Designing a nanobody against holo-[acyl-carrier-protein] synthase

The target is holo-[acyl-carrier-protein] synthase from Nevskiaceae, an enzyme that attaches a phosphopantetheine arm to acyl carrier protein.

Target sequence: MIWGIGVDILRQERIQKVWDRHGEKFADKILGDAERAEFALNQKPVRYLAMAFAAKEAFSKALGTGFRDELGFRDAGVVREANGRPVLIYSPVLKALLSSKGISGGHVSLSDEGGMICAMVVLETAS

Starting nanobody: EVQLVESGGGVVQPGGSLRLSCVASRISDFGFGMAWYRQTPGNQRDWLATISYSGGTYYADSVKGRFTVSRDNAKNTVYLQMNSLRPEDTALYYCRDVIFDYWGQGTLVTVSS

Modelled complex:
Amino acid sequence: MIWGIGVDILRQERIQKVWDRHGEKFADKILGDAERAEFALNQKPVRYLAMAFAAKEAFSKALGTGFRDELGFRDAGVVREANGRPVLIYSPVLKALLSSKGISGGHVSLSDEGGMICAMVVLETAS
Amino acid sequence: EVQLVESGGGVVQPGGSLRLSCVASRISDFGFGMAWYRQTPGNQRDWLATISYSGGTYYADSVKGRFTVSRDNAKNTVYLQMNSLRPEDTALYYCRDVIFDYWGQGTLVTVSS
Repeated sequence: MIWGIGVDILRQERIQKVWDRHGEKFADKILGDAERAEFALNQKPVRYLAMAFAAKEAFSKALGTGFRDELGFRDAGVVREANGRPVLIYSPVLKALLSSKGISGGHVSLSDEGGMICAMVVLETAS
Repeated sequence: EVQLVESGGGVVQPGGSLRLSCVASRISDFGFGMAWYRQTPGNQRDWLATISYSGGTYYADSVKGRFTVSRDNAKNTVYLQMNSLRPEDTALYYCRDVIFDYWGQGTLVTVSS
């Protein structure tokens, strides 16, 4: 069953401005280890960061918490399977929080067009 | 470097209202996520509210329904509207950039009869 849904729309140029100013510092602030491994090999760093940021925002909307001291941008992530399919990953702290709310899993979809990024997250319950 | 400057603090009676402002004075990183905190002497800073880059707002239970966070991107300013103030709201109030962890110097709010 569906526990929650989150959607985020983001102009890539907003991430471009942060990248131009801060470069790798921005990536270090928002990406977890698995995401950083993918990012290091990605030939479009600003697009990667924009998709990651949009997915994290969509996730936080689906969960309804926003980001704060004990639940940061690095706690929720998106990596790709070999076929390119995006999948959600969670830090141990976030995994415990999801379990405490009865959330058994989630799904993520990403699309972009004309410099706009759209991310959708669906969280589900065990049933 | 981004500098965050809070203002709008002051002395107010219980039940009163204040609007705090936080201005980002140096760069265009504003709007990726801003939060309000408060601190009393000898205690850790307490999270109160967050406004995300997309405009989503989130509140601590202690202030929900009384405090409203908003922003004006044209002015690089985040606001905290505080209504129905109580003596326990007396604190030093800070804004924070949640991505890069920049903090302001704080503005003092005193609620007393």

The site spans helical residues between R14 and K61, a strand from D8 to L10, and loop residues G64 to D69 and F73. Numbering runs sequentially along each chain, without an antibody scheme. All structures and binding effects here are computed estimates, presumably reasonable but never measured. Each trial mutates the incumbent, the best binder so far.

Trial 1 combines S52G in CDR2 with F100L in CDR3. S52 grazes target E57, while F100 rests against target V18, H22, K25, F26 and K29. Should this variant bind worse than the starting design?

Prediction: Yes, worse. G52 still grazes E57, but L100 keeps only H22, and binder D101 loses its salt bridge to target K29. Leucine probably covers this broad patch less well than a ring, though S52G may contribute.

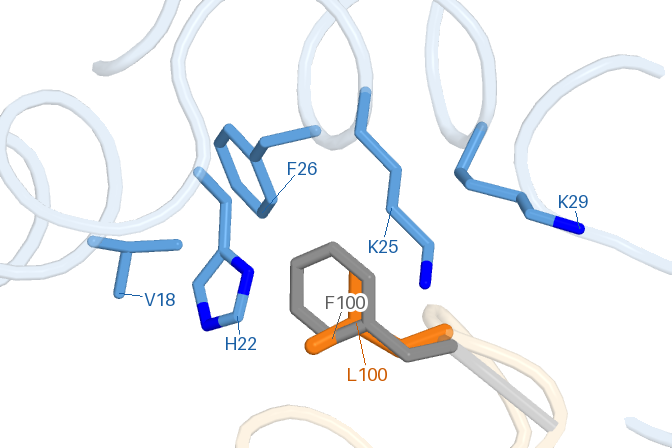
F100L beside target V18, H22, K25, F26 and K29, with the old side chain gray, the new one orange and the target blue. Dashes in these pictures mark polar contacts in a single prediction; only those that persist from model to model count as bonds in the text.

Trial 2 makes V98L in CDR3, where valine only brushes target F73. Does this make a weaker binder?

Prediction: Not weaker; stronger, in fact. L98 packs against target F67, and binder I99 gains target F53. The longer side chain seems to reach aromatic surface that valine misses, outweighing the loss of D101's salt bridge. V98L is carried forward.

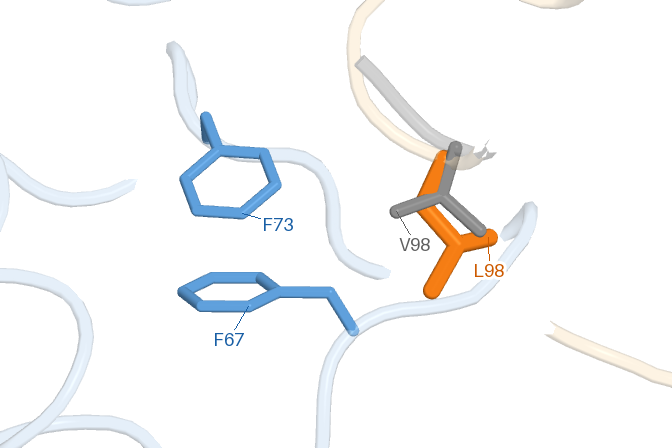
V98L with target F67 and F73.

Trial 3 pairs I99T with F100G in CDR3. I99 contacts target F26, F53 and F73, and F100 covers its helical patch. Is binding tightened or loosened?

Prediction: Greatly loosened, by the look of it. The model cannot place this binder reliably, so new contacts are unknown. Stripping away two neighboring hydrophobic side chains plausibly removes a central anchor.

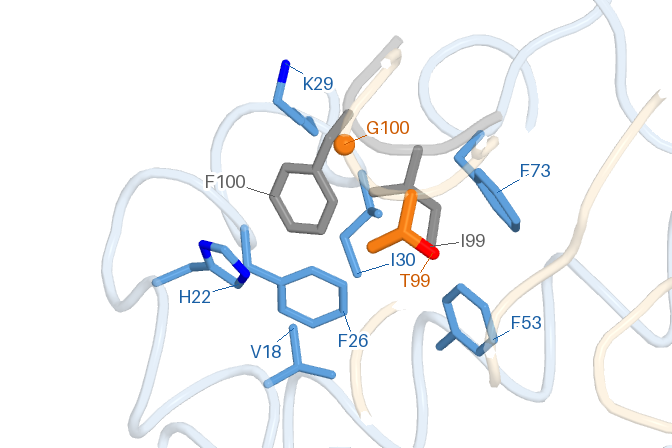
I99T and F100G with target V18, F26, F53 and F73.

Trial 4 brings Y53H and S54D to CDR2. Y53 hydrogen-bonds to target D8 and lies against L10, R14, F53 and E57; S54 hydrogen-bonds to target K61. Is complex formation favored or disfavored?

Prediction: Favored. H53 keeps the D8 bond and adds one to R14, while D54 forms a salt bridge with K61 despite sitting near the like-charged D8. Either mutation could suit this charged corner, and both are kept.

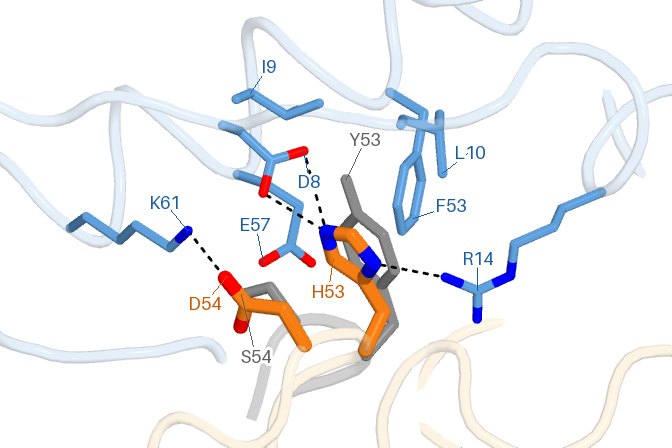
Y53H and S54D with target D8, R14, E57 and K61.

Trial 5 makes D29N in CDR1. The aspartate touches target V18 and hydrogen-bonds to H22. Should the variant bind worse than the incumbent?

Prediction: No, about the same. N29 holds no lasting contact, while binder H53 picks up target L10. The H22 bond appears dispensable, and the incumbent stays.

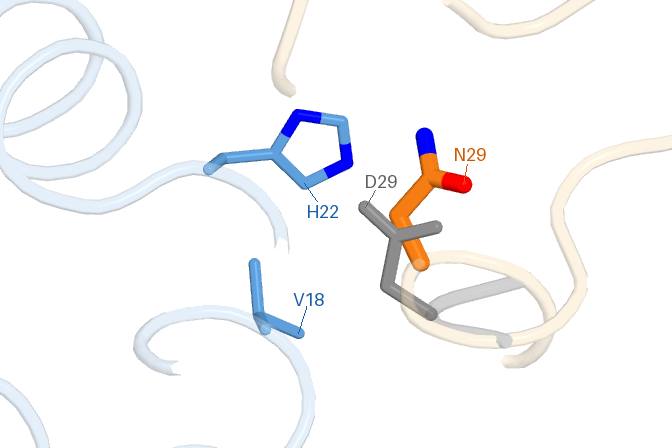
D29N with target V18 and H22.

Trial 6 joins F32W in CDR1 with F100Y. F32 sits among target R14, I15, V18 and F53, while F100 spans target V18 to K29. Is the result a weaker binder?

Prediction: Not weaker, just equivalent. W32 adds target L10 and F26, whereas Y100 gives up V18 and H22. Gains and losses may cancel, or both sites may tolerate these rings. Neither is adopted.

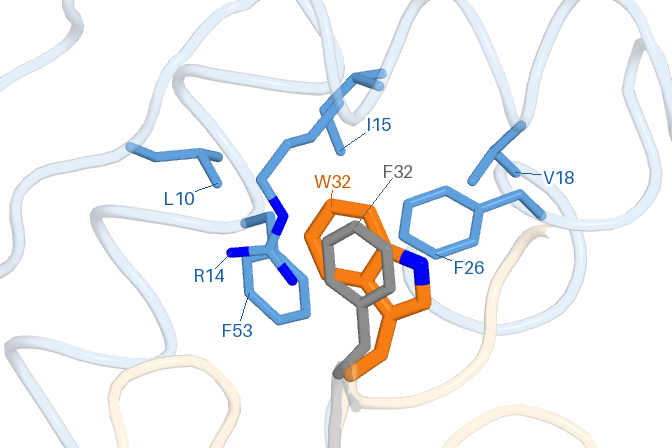
F32W with target L10, R14, I15, V18, F26 and F53.

Trial 7 makes Y58S in CDR2, where tyrosine lies along target G64, T65 and G66. Does binding tighten or loosen?

Prediction: It appears to loosen. S58 hydrogen-bonds to the T65 backbone but loses the packing. Glycines leave the loop's backbone exposed, and a flat ring probably covers it better than a small hydroxyl can.

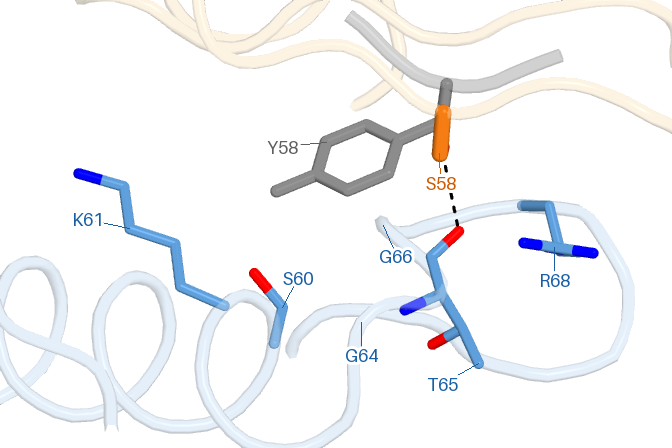
Y58S with target G64, T65 and G66.

Trial 8 introduces G33D in CDR1 and G56T in CDR2. Neither glycine has a consistent target contact. Do these mutations favor or disfavor the complex?

Prediction: They favor it. D33 packs against target F73, and T56 skims target K61. Filling space or stiffening the loops may help, but D33 also approaches the negative target E57, so the contacts explain the gain poorly. Both join the incumbent.

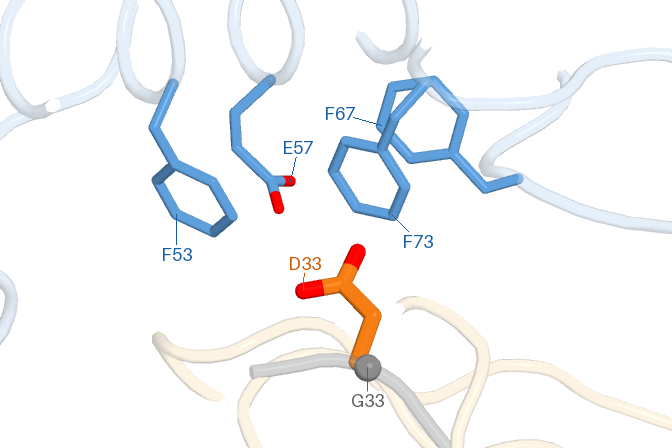
G33D with target F53, E57, F67 and F73.

Trial 9 rewrites CDR1 with S28T, D29N, F30D and G31I. S28 grazes target R21, D29 now rests on target K17, and F30 and G31 make no stable contact. Should we expect worse binding?

Prediction: No, better. T28 hydrogen-bonds to R21, N29 touches K17 and V18, D30 forms a salt bridge with target R14, and I31 brushes that arginine. Polar and acidic groups plausibly suit this basic helix. D29N alone was neutral earlier, and no single mutation can be credited. All four are kept.

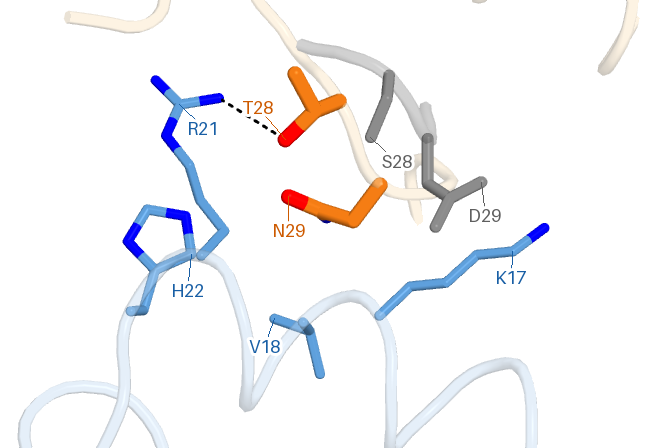
D29N and S28T with target K17, V18, R21 and H22.

Trial 10 combines I31L in CDR1 with Y102R in CDR3. I31 and Y102 make only glancing contact with target R14 and H22, respectively. Does the pair weaken binding?

Prediction: No, it is equivalent. The L31 backbone hydrogen-bonds to R14, and R102 remains marginal at H22. Both side chains seem peripheral, and the incumbent stands.

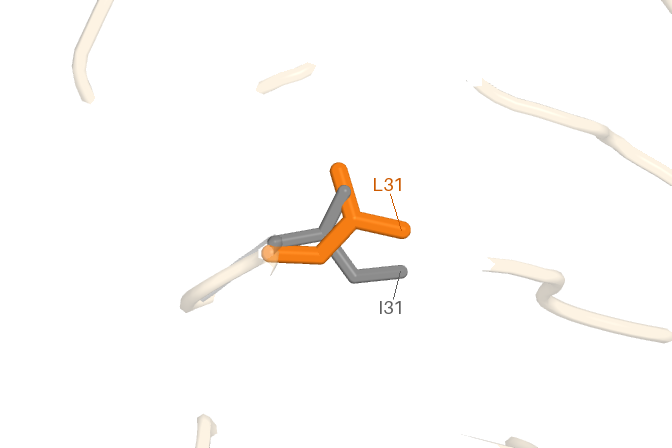
I31L, with no target residue near enough to be drawn.

Trial 11 makes R26S, D30E and F32Y in CDR1, plus I99E. The R26 backbone bonds to target R21, D30 pairs with target R14, F32 packs around target I15, and I99 meets the target phenylalanines. Is binding tightened or loosened?

Prediction: Sharply loosened, it seems. S26 loses contact, E30 switches to target K17, and Y32 bonds to the R14 backbone but leaves I15 and F53. E99 puts a charge against target F26 and F53. Burying that carboxylate is probably costly, though the other mutations may share the blame.

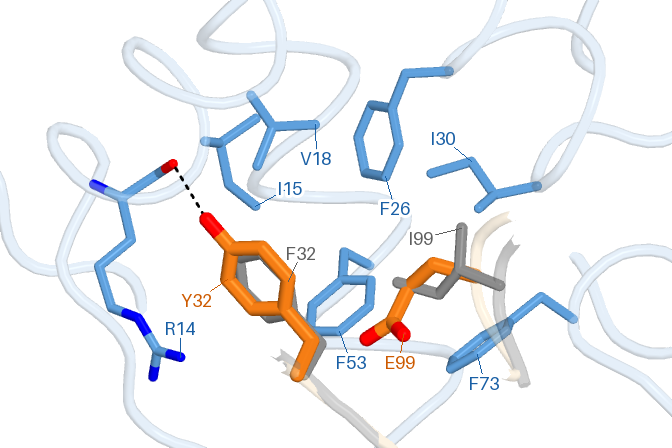
I99E and F32Y with target R14, I15, V18, F26, F53 and F73.

Trial 12 makes R96H in CDR3, where arginine forms a salt bridge with target D69. Is complex formation favored or disfavored?

Prediction: Neither. H96 hardly reaches D69, but binder Y37 shifts its hydrogen bond to the D69 backbone, and L98 and I99 add packing on target R68 and I30. The bridge may be worth little, or these adjustments may compensate. R96 stays.

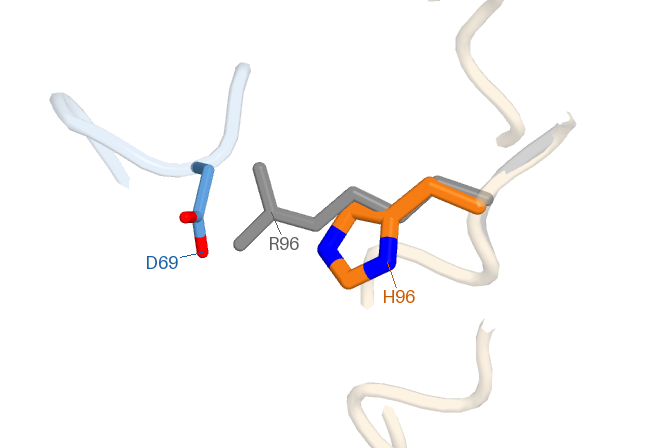
R96H with target D69.

Trial 13 combines R26K, D33R, R96F and L98D. The original residues contact target R21, F73, D69 and F67, respectively, with D33 also near target E57. Should this variant bind worse than the incumbent?

Prediction: Yes, far worse. R33 gains a salt bridge with E57, but K26, F96 and D98 all disengage, and binder Y37 loses D69. Since leucine helped at 98, a charge there is a likely culprit, although it is not tested alone.

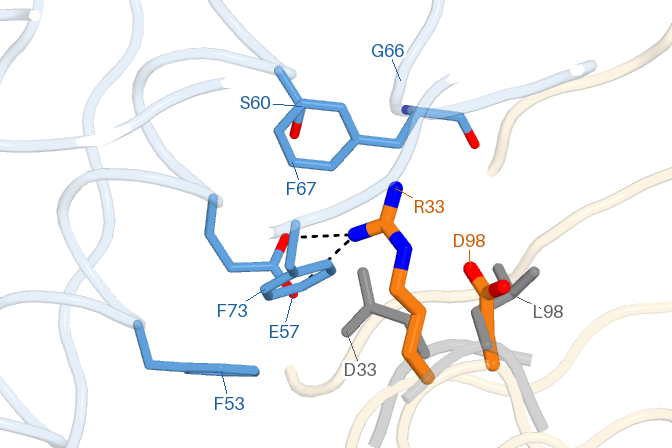
D33R and L98D with target E57, F67 and F73.

Trial 14 makes Y58W, replacing the ring that covers target G64 to G66. Is this a weaker binder?

Prediction: No weaker, merely comparable. W58 retains T65 and G66 and trades G64 for target K61. Read alongside Y58S, this suggests that a broad ring matters more than the hydroxyl. The incumbent keeps tyrosine.

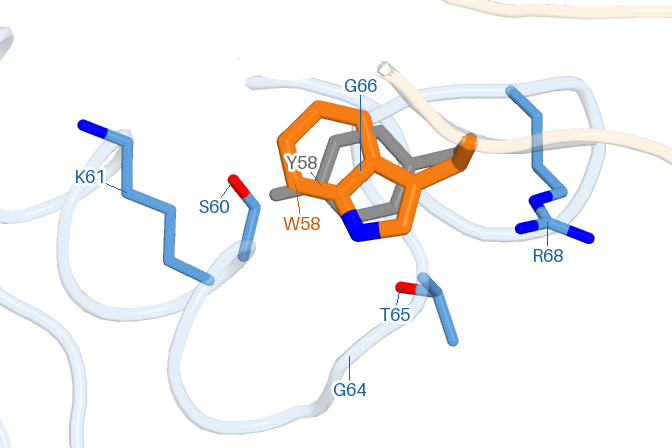
Y58W with target K61, G64, T65 and G66.

Trial 15 pairs F32I with I99W. F32 contacts target R14, I15, V18 and F53; I99 contacts target F26, F53 and F73. Does binding become tighter or looser?

Prediction: Much looser, apparently. W99 keeps those partners and reaches V18, but I32 falls out of contact, and binder N29 and D30 lose their packing. The bulky tryptophan may crowd CDR1 away, or isoleucine may fail to anchor it.

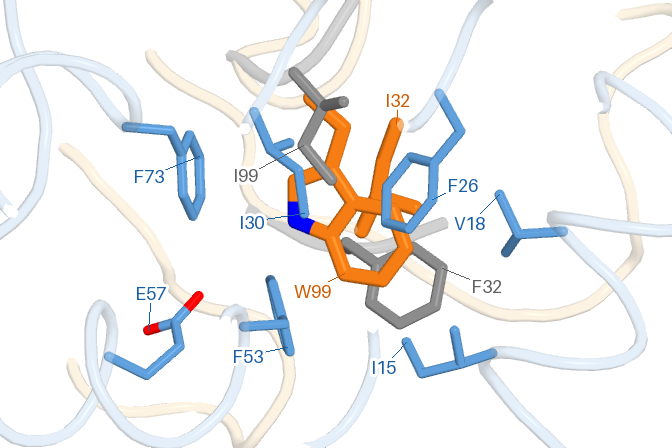
I99W and F32I with target I15, V18, F26, F53 and F73.

Trial 16 makes Y102T, at a tyrosine that just skims target H22. Is the complex favored or disfavored?

Prediction: Neither; formation is unaffected. T102 makes no persistent contact, which fits a position at the interface's edge. The incumbent is unchanged.

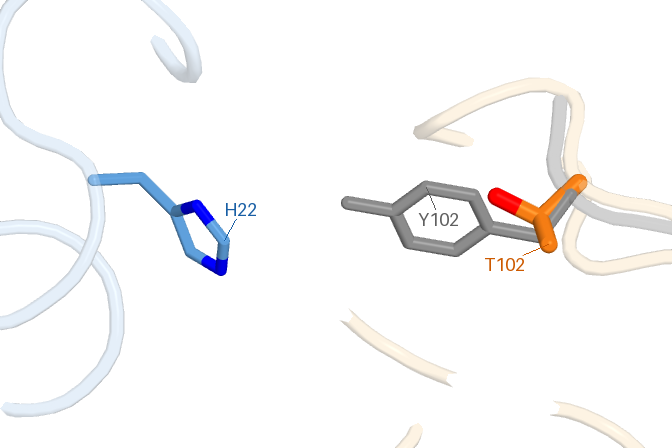
Y102T with target H22.

Trial 17 combines D33N with D54P. D33 touches target F73 near E57, and D54 pairs with target K61 near D8. Should binding be worse?

Prediction: Yes, worse. N33 keeps F73 and hydrogen-bonds to E57, but P54 barely reaches D8 or K61. Losing the salt bridge, or constraining CDR2 with proline, probably outweighs any relief from charge repulsion.

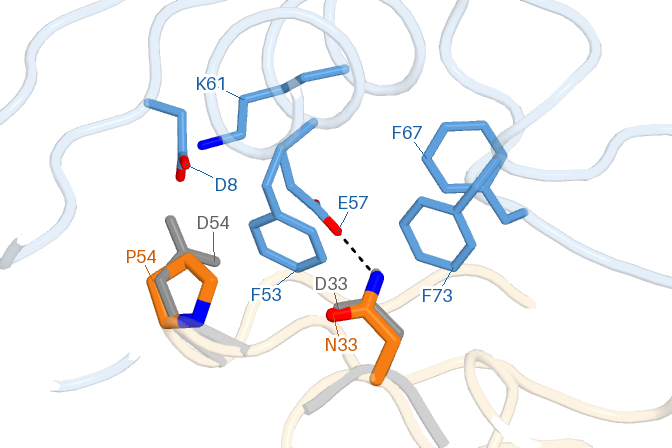
D33N and D54P with target D8, E57, K61 and F73.

Trial 18 makes F32W, T50F, Y58H and F100W. F32 and F100 pack against the target's helices, T50 in CDR2 hydrogen-bonds to the target F67 backbone, and Y58 covers the glycine-rich loop. Does this set weaken binding?

Prediction: Yes, it is weaker. F50 trades the hydrogen bond for packing on target G66, H58 bonds to the G64 backbone but leaves G66, and W100 loses target V18. W32 disengages, and other CDR1 contacts lapse. W32 packed well in trial 6, so the combined bulk may be the problem.

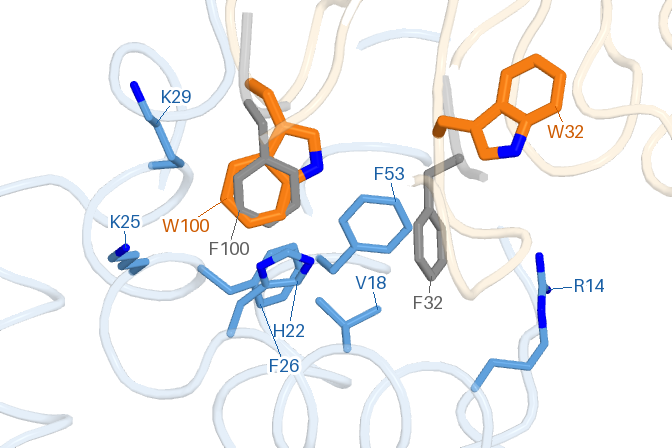
F100W and F32W with target R14, V18, H22, F26 and F53.

The best design comes from trial 9 and carries S28T, D29N, F30D, G31I, G33D, Y53H, S54D, G56T and V98L. It is predicted to bind far better than the start, with a confidently modelled interface.

Final sequence: EVQLVESGGGVVQPGGSLRLSCVASRITNDIFDMAWYRQTPGNQRDWLATISHDGTTYYADSVKGRFTVSRDNAKNTVYLQMNSLRPEDTALYYCRDLIFDYWGQGTLVTVSS

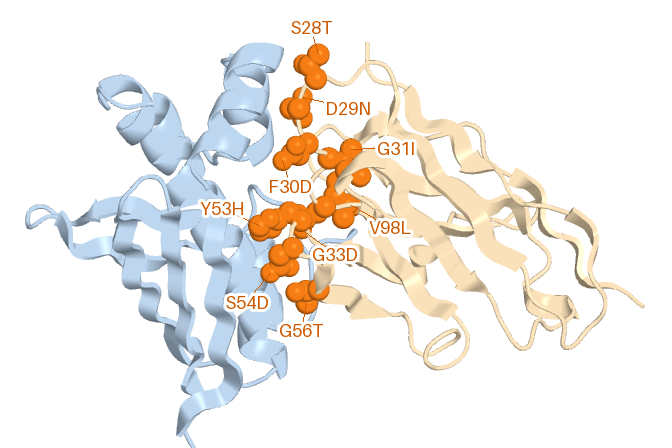
The final complex, with the target pale blue, the binder pale orange and side chains that differ from the start as orange spheres.

The predictions favor a hydrophobic center. Binder F32, L98, I99 and F100 cover target I15, V18, F26, F53, F67 and F73, with aromatic rings at 32 and 100 and medium aliphatic side chains at 98 and 99. A broad ring at binder 58, tyrosine or tryptophan, suits the target's glycine-rich loop.

Around that center, the predictions favor polar partners, though these were gained in groups: binder T28 for target R21, D30 for R14, H53 for D8 and R14, and D54 for K61. Binder positions 31, 96 and 102 appear more forgiving. The predictions argue against serine at 58 and, from combined mutations, against charges at 98 or 99, a smaller side chain at 100, proline at 54, and several enlarged side chains at once. A new salt bridge or hydrogen bond is not expected to make up for lost packing at the center.